# Substitutions in a minibinder against a clostridial PemK/MazF family toxin

The side of a helix poses a mixed chemical problem: a binder must cover exposed aromatic and aliphatic groups while accommodating the hydroxyls and charges between them. Here that surface belonged to a PemK/MazF family toxin from a type II toxin-antitoxin system of Clostridia, and the binder was an 89-residue minibinder.

Target sequence: MNKIEKERINDLSDEEISFLNTSITYFKVSVTKNRYTDAKRYCDWLCEKLDINSIAKEQDKQRLAFEKKHHPIRPRRGDIYLAQLGQNIGKEINDKHLVVIVQNNKANIFSNTIVVIPISSSGRLYDGHEKIEKKDIKMGRLDKLPSKAKTEQIQFLDKARLIHKVAELEETAMHRIMERLKKILDV

Starting binder sequence: MSRNEINEELLRGQVESLNALAEKAVQKAFKAKDDKIRESYQDLAITAADLAELGLNMLTSGEDVSDDFIADMQESIIAVSDAIDNVEQ

In silico complex, binder last:
């Protein structure tokens, strides 16, 4: 359960308000150079991004206040989560997307961040992809199967991007995903 | 009130005017259907924002705001305002 305590804007000076306004003007001009649907998605994302960053700050405060420095969000390796990836650049993955947690469980207890591999049900199957079938799901379910783990897109996220858990992978599926990752990394 | 304090207040007012001009240009850019007209409003919004930042940088510099700076800024405000009004003339 996230306690959201956003950093408040208090007692801004006239100059600080004006600097914010000029920055917003530059952004608005950029918006006018884009197609409506792209611009709307970026605008909406920026507001949500600020909110998610506030959640991340609050979660870190909770971690630091806890004697053992446990992070309040503690996914386990093999969990599949829906995560908010936002609006990114070019061919990078956007929006709410499934990810599998591949970080070790000790780090999952303490870190503000987690290492994940995105899961998709669409697109062509490339060399870095490992298929996920119904038999590979230990608990929960995915709406679309078969899916694939895109090991070449392994990345870290702040835990504040995690929305909710949807499933768990079988250990054999995790092993296959790790073997695929090793192959793409040539190790 | 020192001369610098008077000039700082004038410059704050000028920055507010420039922010208002930038917003006016942005709204006209949103509504423009012709590419060249839209680009003119985009450019004027940037010019107004650049001038506002110049004023803000002066206000936060720790240096005194000269009478010449105020006069130059006022001429720029008038020019940008007139340019915005004349894009579609």
């Amino acid at each position: 359960m996230n306690k959201i305590e956003k950093e408040r804007i208090n007692d801004l000076s006239d100059e600080e308000i004006s600097f914010l306004n000029t920055s917003i003007t530059y952004f608005k001009v950029s918006v006018t150079k884009n197609r409506y649907t792209d611009a709307k998605r970026y605008c909406d994302w920026l507001c949500e991004k600020l909110d998610i960053n506030s959640i991340a700050k609050e979660q870190d405060k909770q971690r630091l206040a806890f004697e053992k420095k446990h992070h309040p969000i503690r996914p386990r390796r093999g969990d599949i989560y829906l995560a908010q990836l936002g609006q990114n650049i070019g061919k990078e993955i956007n929006d709410k997307h499934l990810v599998v947690i591949v970080q070790n469980n000790k780090a999952n207890i303490f870190s503000n961040t987690i290492v994940v591999i995105p899961i998709s049900s669409s697109g062509r199957l490339y060399d870095g992809h490992e298929k996920i079938e119904k038999k590979d799901i230990k608990m929960g379910r995915l709406d679309k199967l078969p899916s694939k783990a895109k090991t070449e897109q392994i990345q870290f996220l702040d835990k504040a991007r995690l929305i909710h858990k949807v499933a768990e992978l079988e250990e054999t599926a995790m092993h296959r995903i790790m073997e695929r990752l090793k192959k793409i990394l040539d190790v | 009130m020192s001369r610098n304090e008077i000039n700082e207040e004038l410059l704050r007012g000028q920055v507010e005017s420039l922010n208002a001009l930038a917003e006016k240009a942005v709204q006209k850019a949103f509504k423009a259907k012709d590419d060249k007209i839209r680009e003119s409003y985009q450019d004027l919004a940037i010019t107004a924002a650049d001038l506002a930042e110049l004023g803000l940088n002066m206000l936060t510099s720790g240096e005194d705001v000269s009478d010449d700076f105020i006069a130059d800024m006022q001429e720029s405000i008038i020019a940008v305002s007139d340019a915005i009004d004349n894009v579609e003339q």

All structures and outcomes described here were computed by prediction rather than measured, and real binding may differ.

The site ran from target Glu15 to Lys33 and faced helices 1 and 2 of the binder. Each variant was made by substitution in the running best, which was initially the starting binder.

1. Asn19Gln lengthened a helix 1 side chain that only grazed target Ser18, Asn21 and Thr22. Predicted affinity increased relative to the starting binder. Gln19 formed hydrogen bonds to target Thr22 and the backbone of Ser18, although binder Ile46 lost its contact with target Tyr26. The extra methylene probably brought the amide within reach of its partners, and the substitution was carried forward.

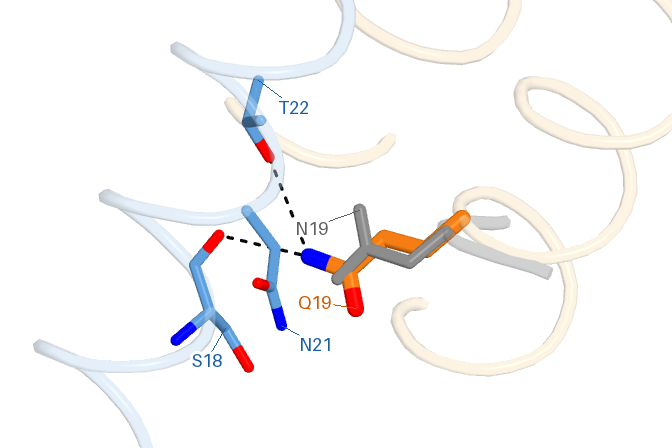
Asn19Gln near target Ser18, Asn21 and Thr22, with the old side chain in gray, the new one in orange and target residues in blue. Throughout, dashed lines are the polar contacts of just the one model drawn; the description keeps to bonds found in a majority of the models.

2. Ala29Glu/Ala49Tyr replaced alanines that lay against target Thr32 and against target Thr25 and Tyr26, respectively. When binding was modelled, the result was a large loss relative to the running best. The binder could not be placed reliably on the target. Either larger side chain may have crowded the interface, but their effects could not be separated.

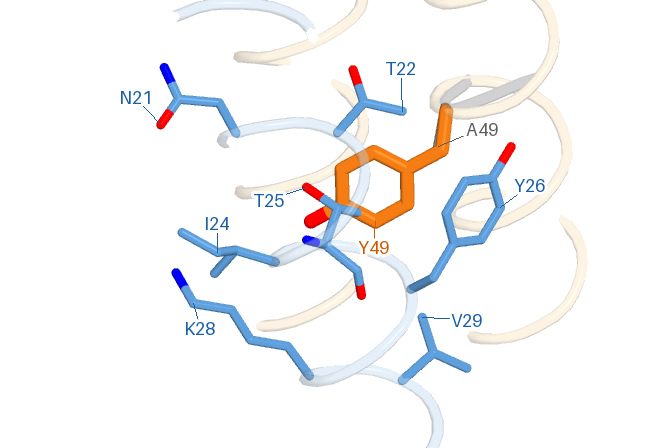
Ala49Tyr laid onto the earlier design's pose, with target residues including Thr22, Thr25, Tyr26 and Val29.

3. Glu53Val/Asn57Tyr altered helix 2, where Glu53 had brushed target Phe19, Thr22 and Tyr26, and Asn57 had scarcely reached Phe19. The pair appeared to leave predicted affinity higher. Val53 now rested on target Thr22 and Tyr57 on target Phe19. Exchanging loosely engaged polar groups for nonpolar surface plausibly improved the packing, although neither substitution could be credited alone. Both were kept.

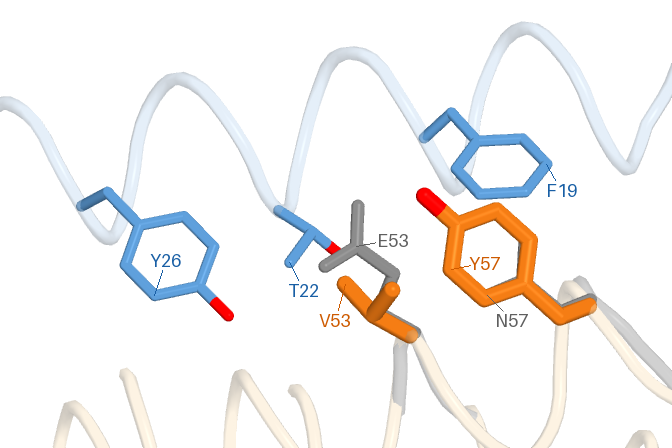
Glu53Val and Asn57Tyr with target Phe19, Thr22 and Tyr26.

4. Gln19Tyr/Phe30Leu replaced the amide bonded to target Ser18 and Thr22, along with the ring covering target Val31 and Thr32. This form was predicted to grip the target far less tightly than the running best. No dependable bound arrangement emerged. Lost hydrogen bonds, crowding by the tyrosine or poorer coverage by the leucine could each have contributed.

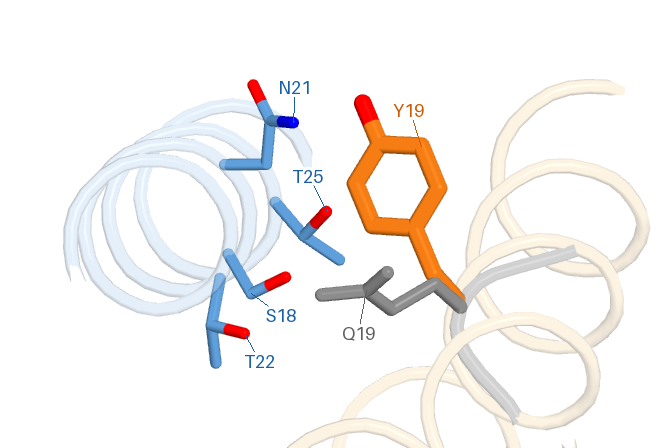
Gln19Tyr with target Ser18, Asn21, Thr22 and Thr25.

5. Leu56Val shortened a helix 2 residue in contact with target Glu15, Ser18 and Phe19. With this substitution, the binder was expected to bind more loosely than the running best. Val56 still met Glu15 and Phe19 but no longer Ser18, while binder Ala49 gained contact with target Thr25. Valine probably lacked the reach to fill the space that leucine had occupied.

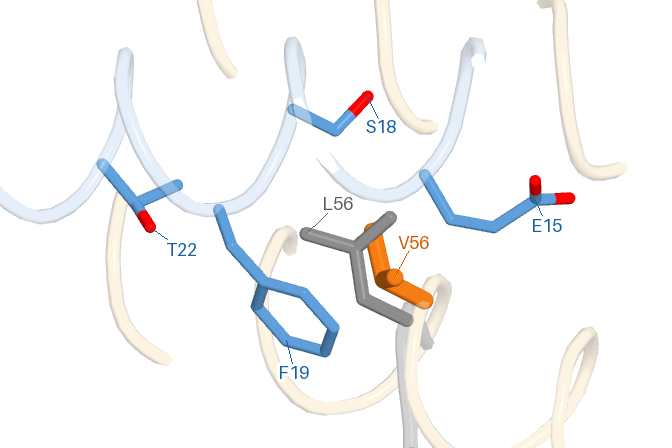
Leu56Val with target Glu15, Ser18, Phe19 and Thr22.

6. Glu23Asp/Tyr57His changed the salt-bridge partner of target Lys28 and the ring lying on target Phe19. Computed binding was worse than that of the running best. His57 stayed against Phe19, whereas Asp23 lost the salt bridge and only skimmed target Thr25 and Lys28. The shorter acid offered a plausible explanation, but the smaller, more polar ring may also have mattered.

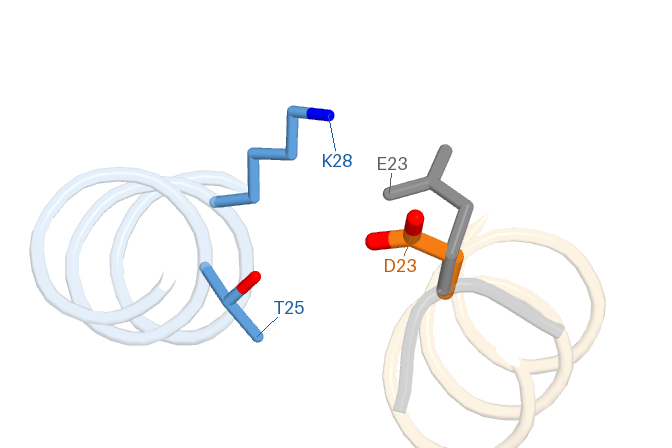
Glu23Asp with target Thr25 and Lys28.

7. Val26Ala trimmed a helix 1 side chain that leaned on target Lys28. Predicted affinity decreased relative to the running best. Ala26 made only marginal contact with target Lys28, Val29 and Thr32, and new packing of binder Gln19 on target Ser18 and binder Phe30 on Lys28 did not compensate. The valine methyl groups probably served to cover the hydrocarbon portion of the lysine.

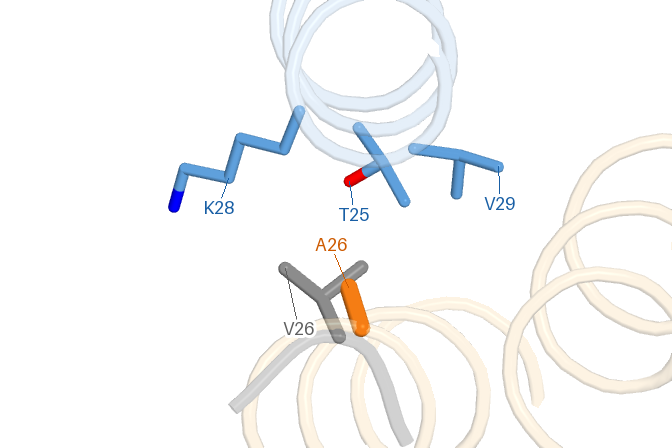
Val26Ala with target Thr25, Lys28 and Val29.

8. Leu56Glu put a carboxylate in place of the leucine beside target Glu15, Ser18 and Phe19. The modelled result was a loss of binding relative to the running best. Glu56 nevertheless formed hydrogen bonds to target Ser18 and Thr22 and remained against Ser18 and Phe19, while binder Gln19 gained a hydrogen bond to Ser18. The cost of stripping water from a charge, particularly near target Glu15, may have outweighed these bonds.

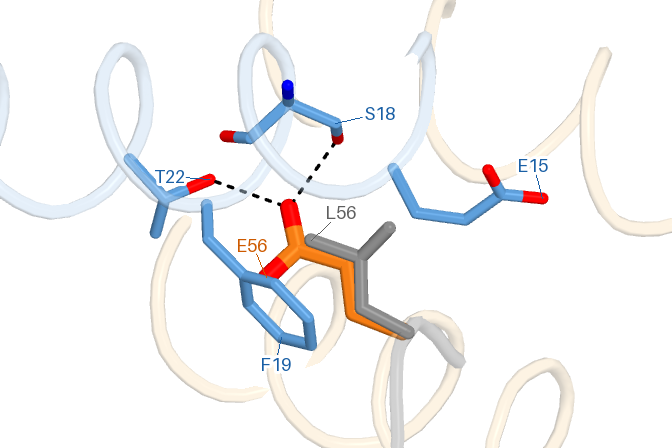
Leu56Glu with target Glu15, Ser18, Phe19 and Thr22.

9. Ala29Val enlarged the helix 1 residue facing target Thr32. It appeared to leave predicted affinity far lower. Val29 still touched Thr32, but binder Phe30 lost its contact with target Val31. This suggested a tight spot where even modest branching pushed the neighbouring ring off the target, which could also account for the result with Ala29Glu/Ala49Tyr.

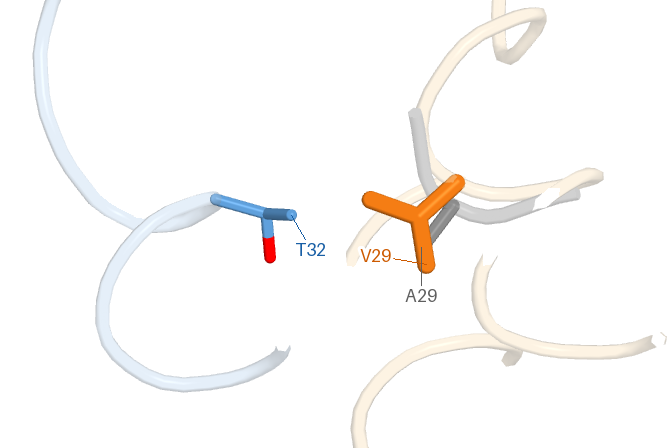
Ala29Val with target Thr32.

10. Ala29Leu/Ala49Phe introduced large hydrophobic groups where alanines met target Thr32 and Tyr26, respectively. This form was predicted to hold the target far less tightly than the running best. Its position on the target was too uncertain to assign contacts. Crowding at binder position 29 would agree with Ala29Val, leaving the effect of Phe49 itself unknown.

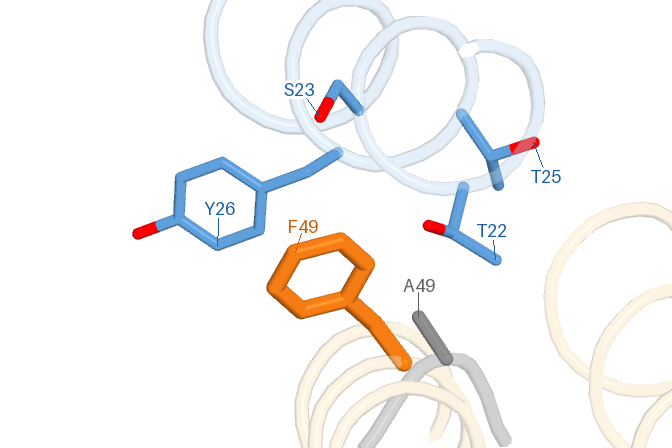
Ala49Phe with target Thr22, Ser23, Thr25 and Tyr26.

11. Thr60Gln lengthened a helix 2 residue that sat against target Glu15. Once it was made, the binder was expected to bind more loosely than the running best. Gln60 left Glu15 and only grazed target Phe19, although binder Ile46 regained contact with target Tyr26. The compact threonine probably fitted this edge better than a long, flexible amide.

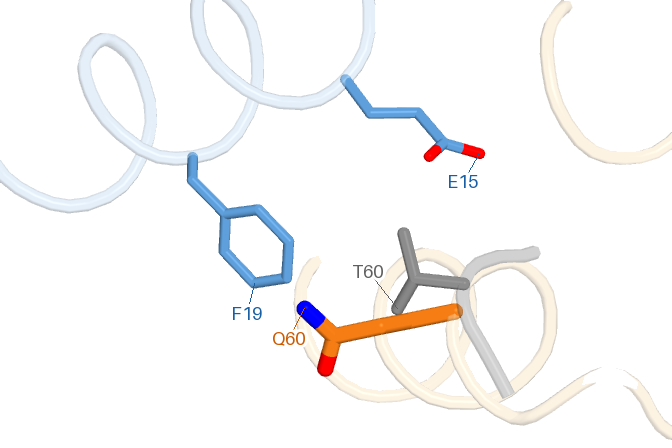
Thr60Gln with target Glu15 and Phe19.

12. Phe30Ala/Leu56Phe removed the ring over target Val31 and Thr32 and added one where leucine met target Glu15, Ser18 and Phe19. Computed binding was much worse than that of the running best. No trustworthy model of the complex resulted. Lost coverage at one end of the site, excess bulk at the other, or both may have been responsible.

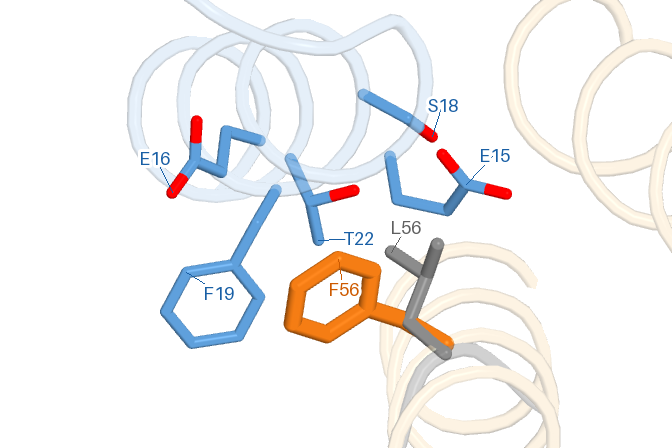
Leu56Phe with target Glu15, Glu16, Ser18, Phe19 and Thr22.

13. Gln42Tyr/Leu56Glu changed both ends of the helix 2 interface. Gln42 had lain against target Val29 and Lys33 and hydrogen-bonded to the backbone and side chain of Thr32, while Leu56 had contacted target Glu15, Ser18 and Phe19. Predicted affinity decreased sharply relative to the running best, and the binding geometry was unresolved. Because Leu56Glu alone had cost less, replacing the glutamine with a bulky ring probably added to the loss.

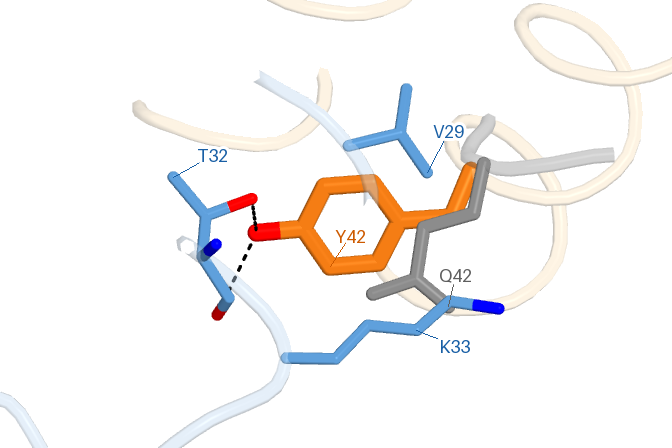
Gln42Tyr with target Val29, Thr32 and Lys33.

14. Ala49Leu enlarged the central helix 2 residue that touched target Tyr26. When binding was modelled, the result was a large gain over the running best. Leu49 spanned target Thr22, Thr25 and Tyr26, and its backbone formed a hydrogen bond to Tyr26. Binder Gln19 gained a hydrogen bond to target Ser18, and binder Glu23 gained both packing and a hydrogen bond with target Thr25. Contacts of binder Val53 with target Thr22 and binder Leu56 with target Glu15 were lost. Leucine probably filled space that alanine had left empty, and it was carried forward.

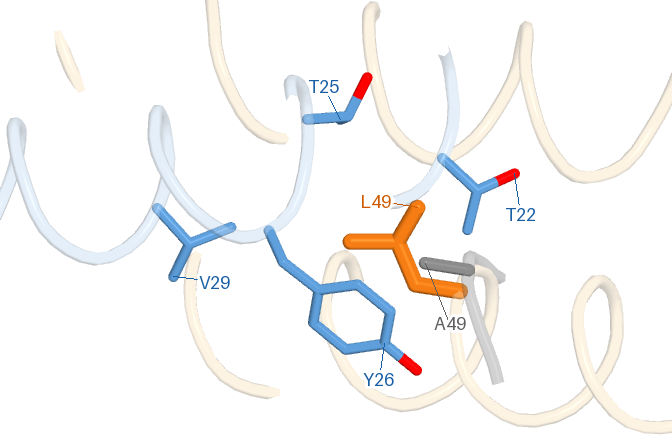
Ala49Leu with target Thr22, Thr25, Tyr26 and Val29.

15. Ala29Ser/Gln42Met replaced the alanine against target Thr32 and the glutamine that hydrogen-bonded to Thr32 while contacting target Val29 and Lys33. The pair appeared to leave predicted affinity much lower. Ser29 hardly reached Thr32, and Met42 lay against Val29, Thr32 and Lys33 without the hydrogen bonds. Binder Glu23 also lost its packing with target Thr25. Weaker anchoring around Thr32 was the likely cause, though neither substitution was tested alone.

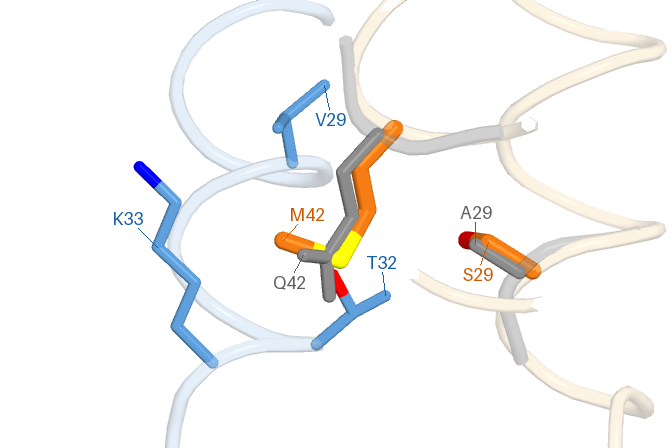
Gln42Met and Ala29Ser with target Val29, Thr32 and Lys33.

The best design overall was variant 14, which carried Asn19Gln/Ala49Leu/Glu53Val/Asn57Tyr. Its interface was modelled with confidence, and its predicted binding was far better than that of the starting binder.

Final binder sequence: MSRNEINEELLRGQVESLQALAEKAVQKAFKAKDDKIRESYQDLAITALDLAVLGLYMLTSGEDVSDDFIADMQESIIAVSDAIDNVEQ

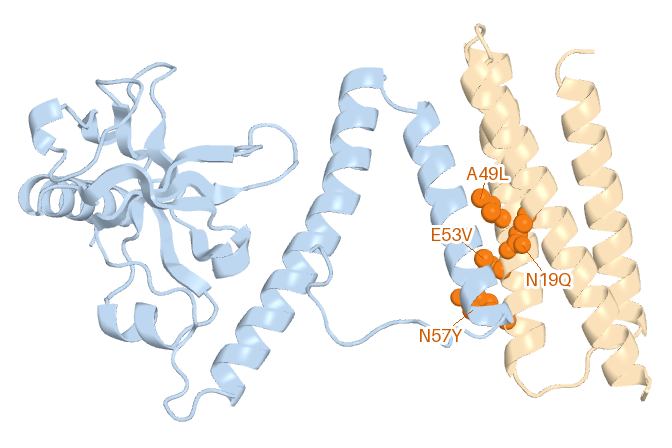
The whole final complex, with the target in pale blue, the binder in pale orange and side chains that differ from the start as orange spheres.

Taken together, the predictions favored nonpolar coverage of target Phe19, Thr22, Thr25 and Tyr26. On the binder, this meant leucine at position 49, leucine rather than valine or glutamate at 56, and Val53 with Tyr57, whose benefit was seen as a pair. Binder Val26 against target Lys28 and Thr60 against target Glu15 were preferred to the alternatives tried. Binder Phe30 covered target Val31 and Thr32, though it was never varied alone.

Among polar groups, the predictions favored those long enough to reach their partners: binder Gln19 for target Ser18 and Thr22 and, on the evidence of paired substitutions, binder Glu23 for target Lys28 and binder Gln42 for target Thr32. Binder Arg12, Ile46 and Asp50 also made contacts but were not tested. The predictions argued against enlarging binder Ala29, placing a negative charge at position 56, trimming side chains that already met the target, or giving up the amides bonded to its backbone.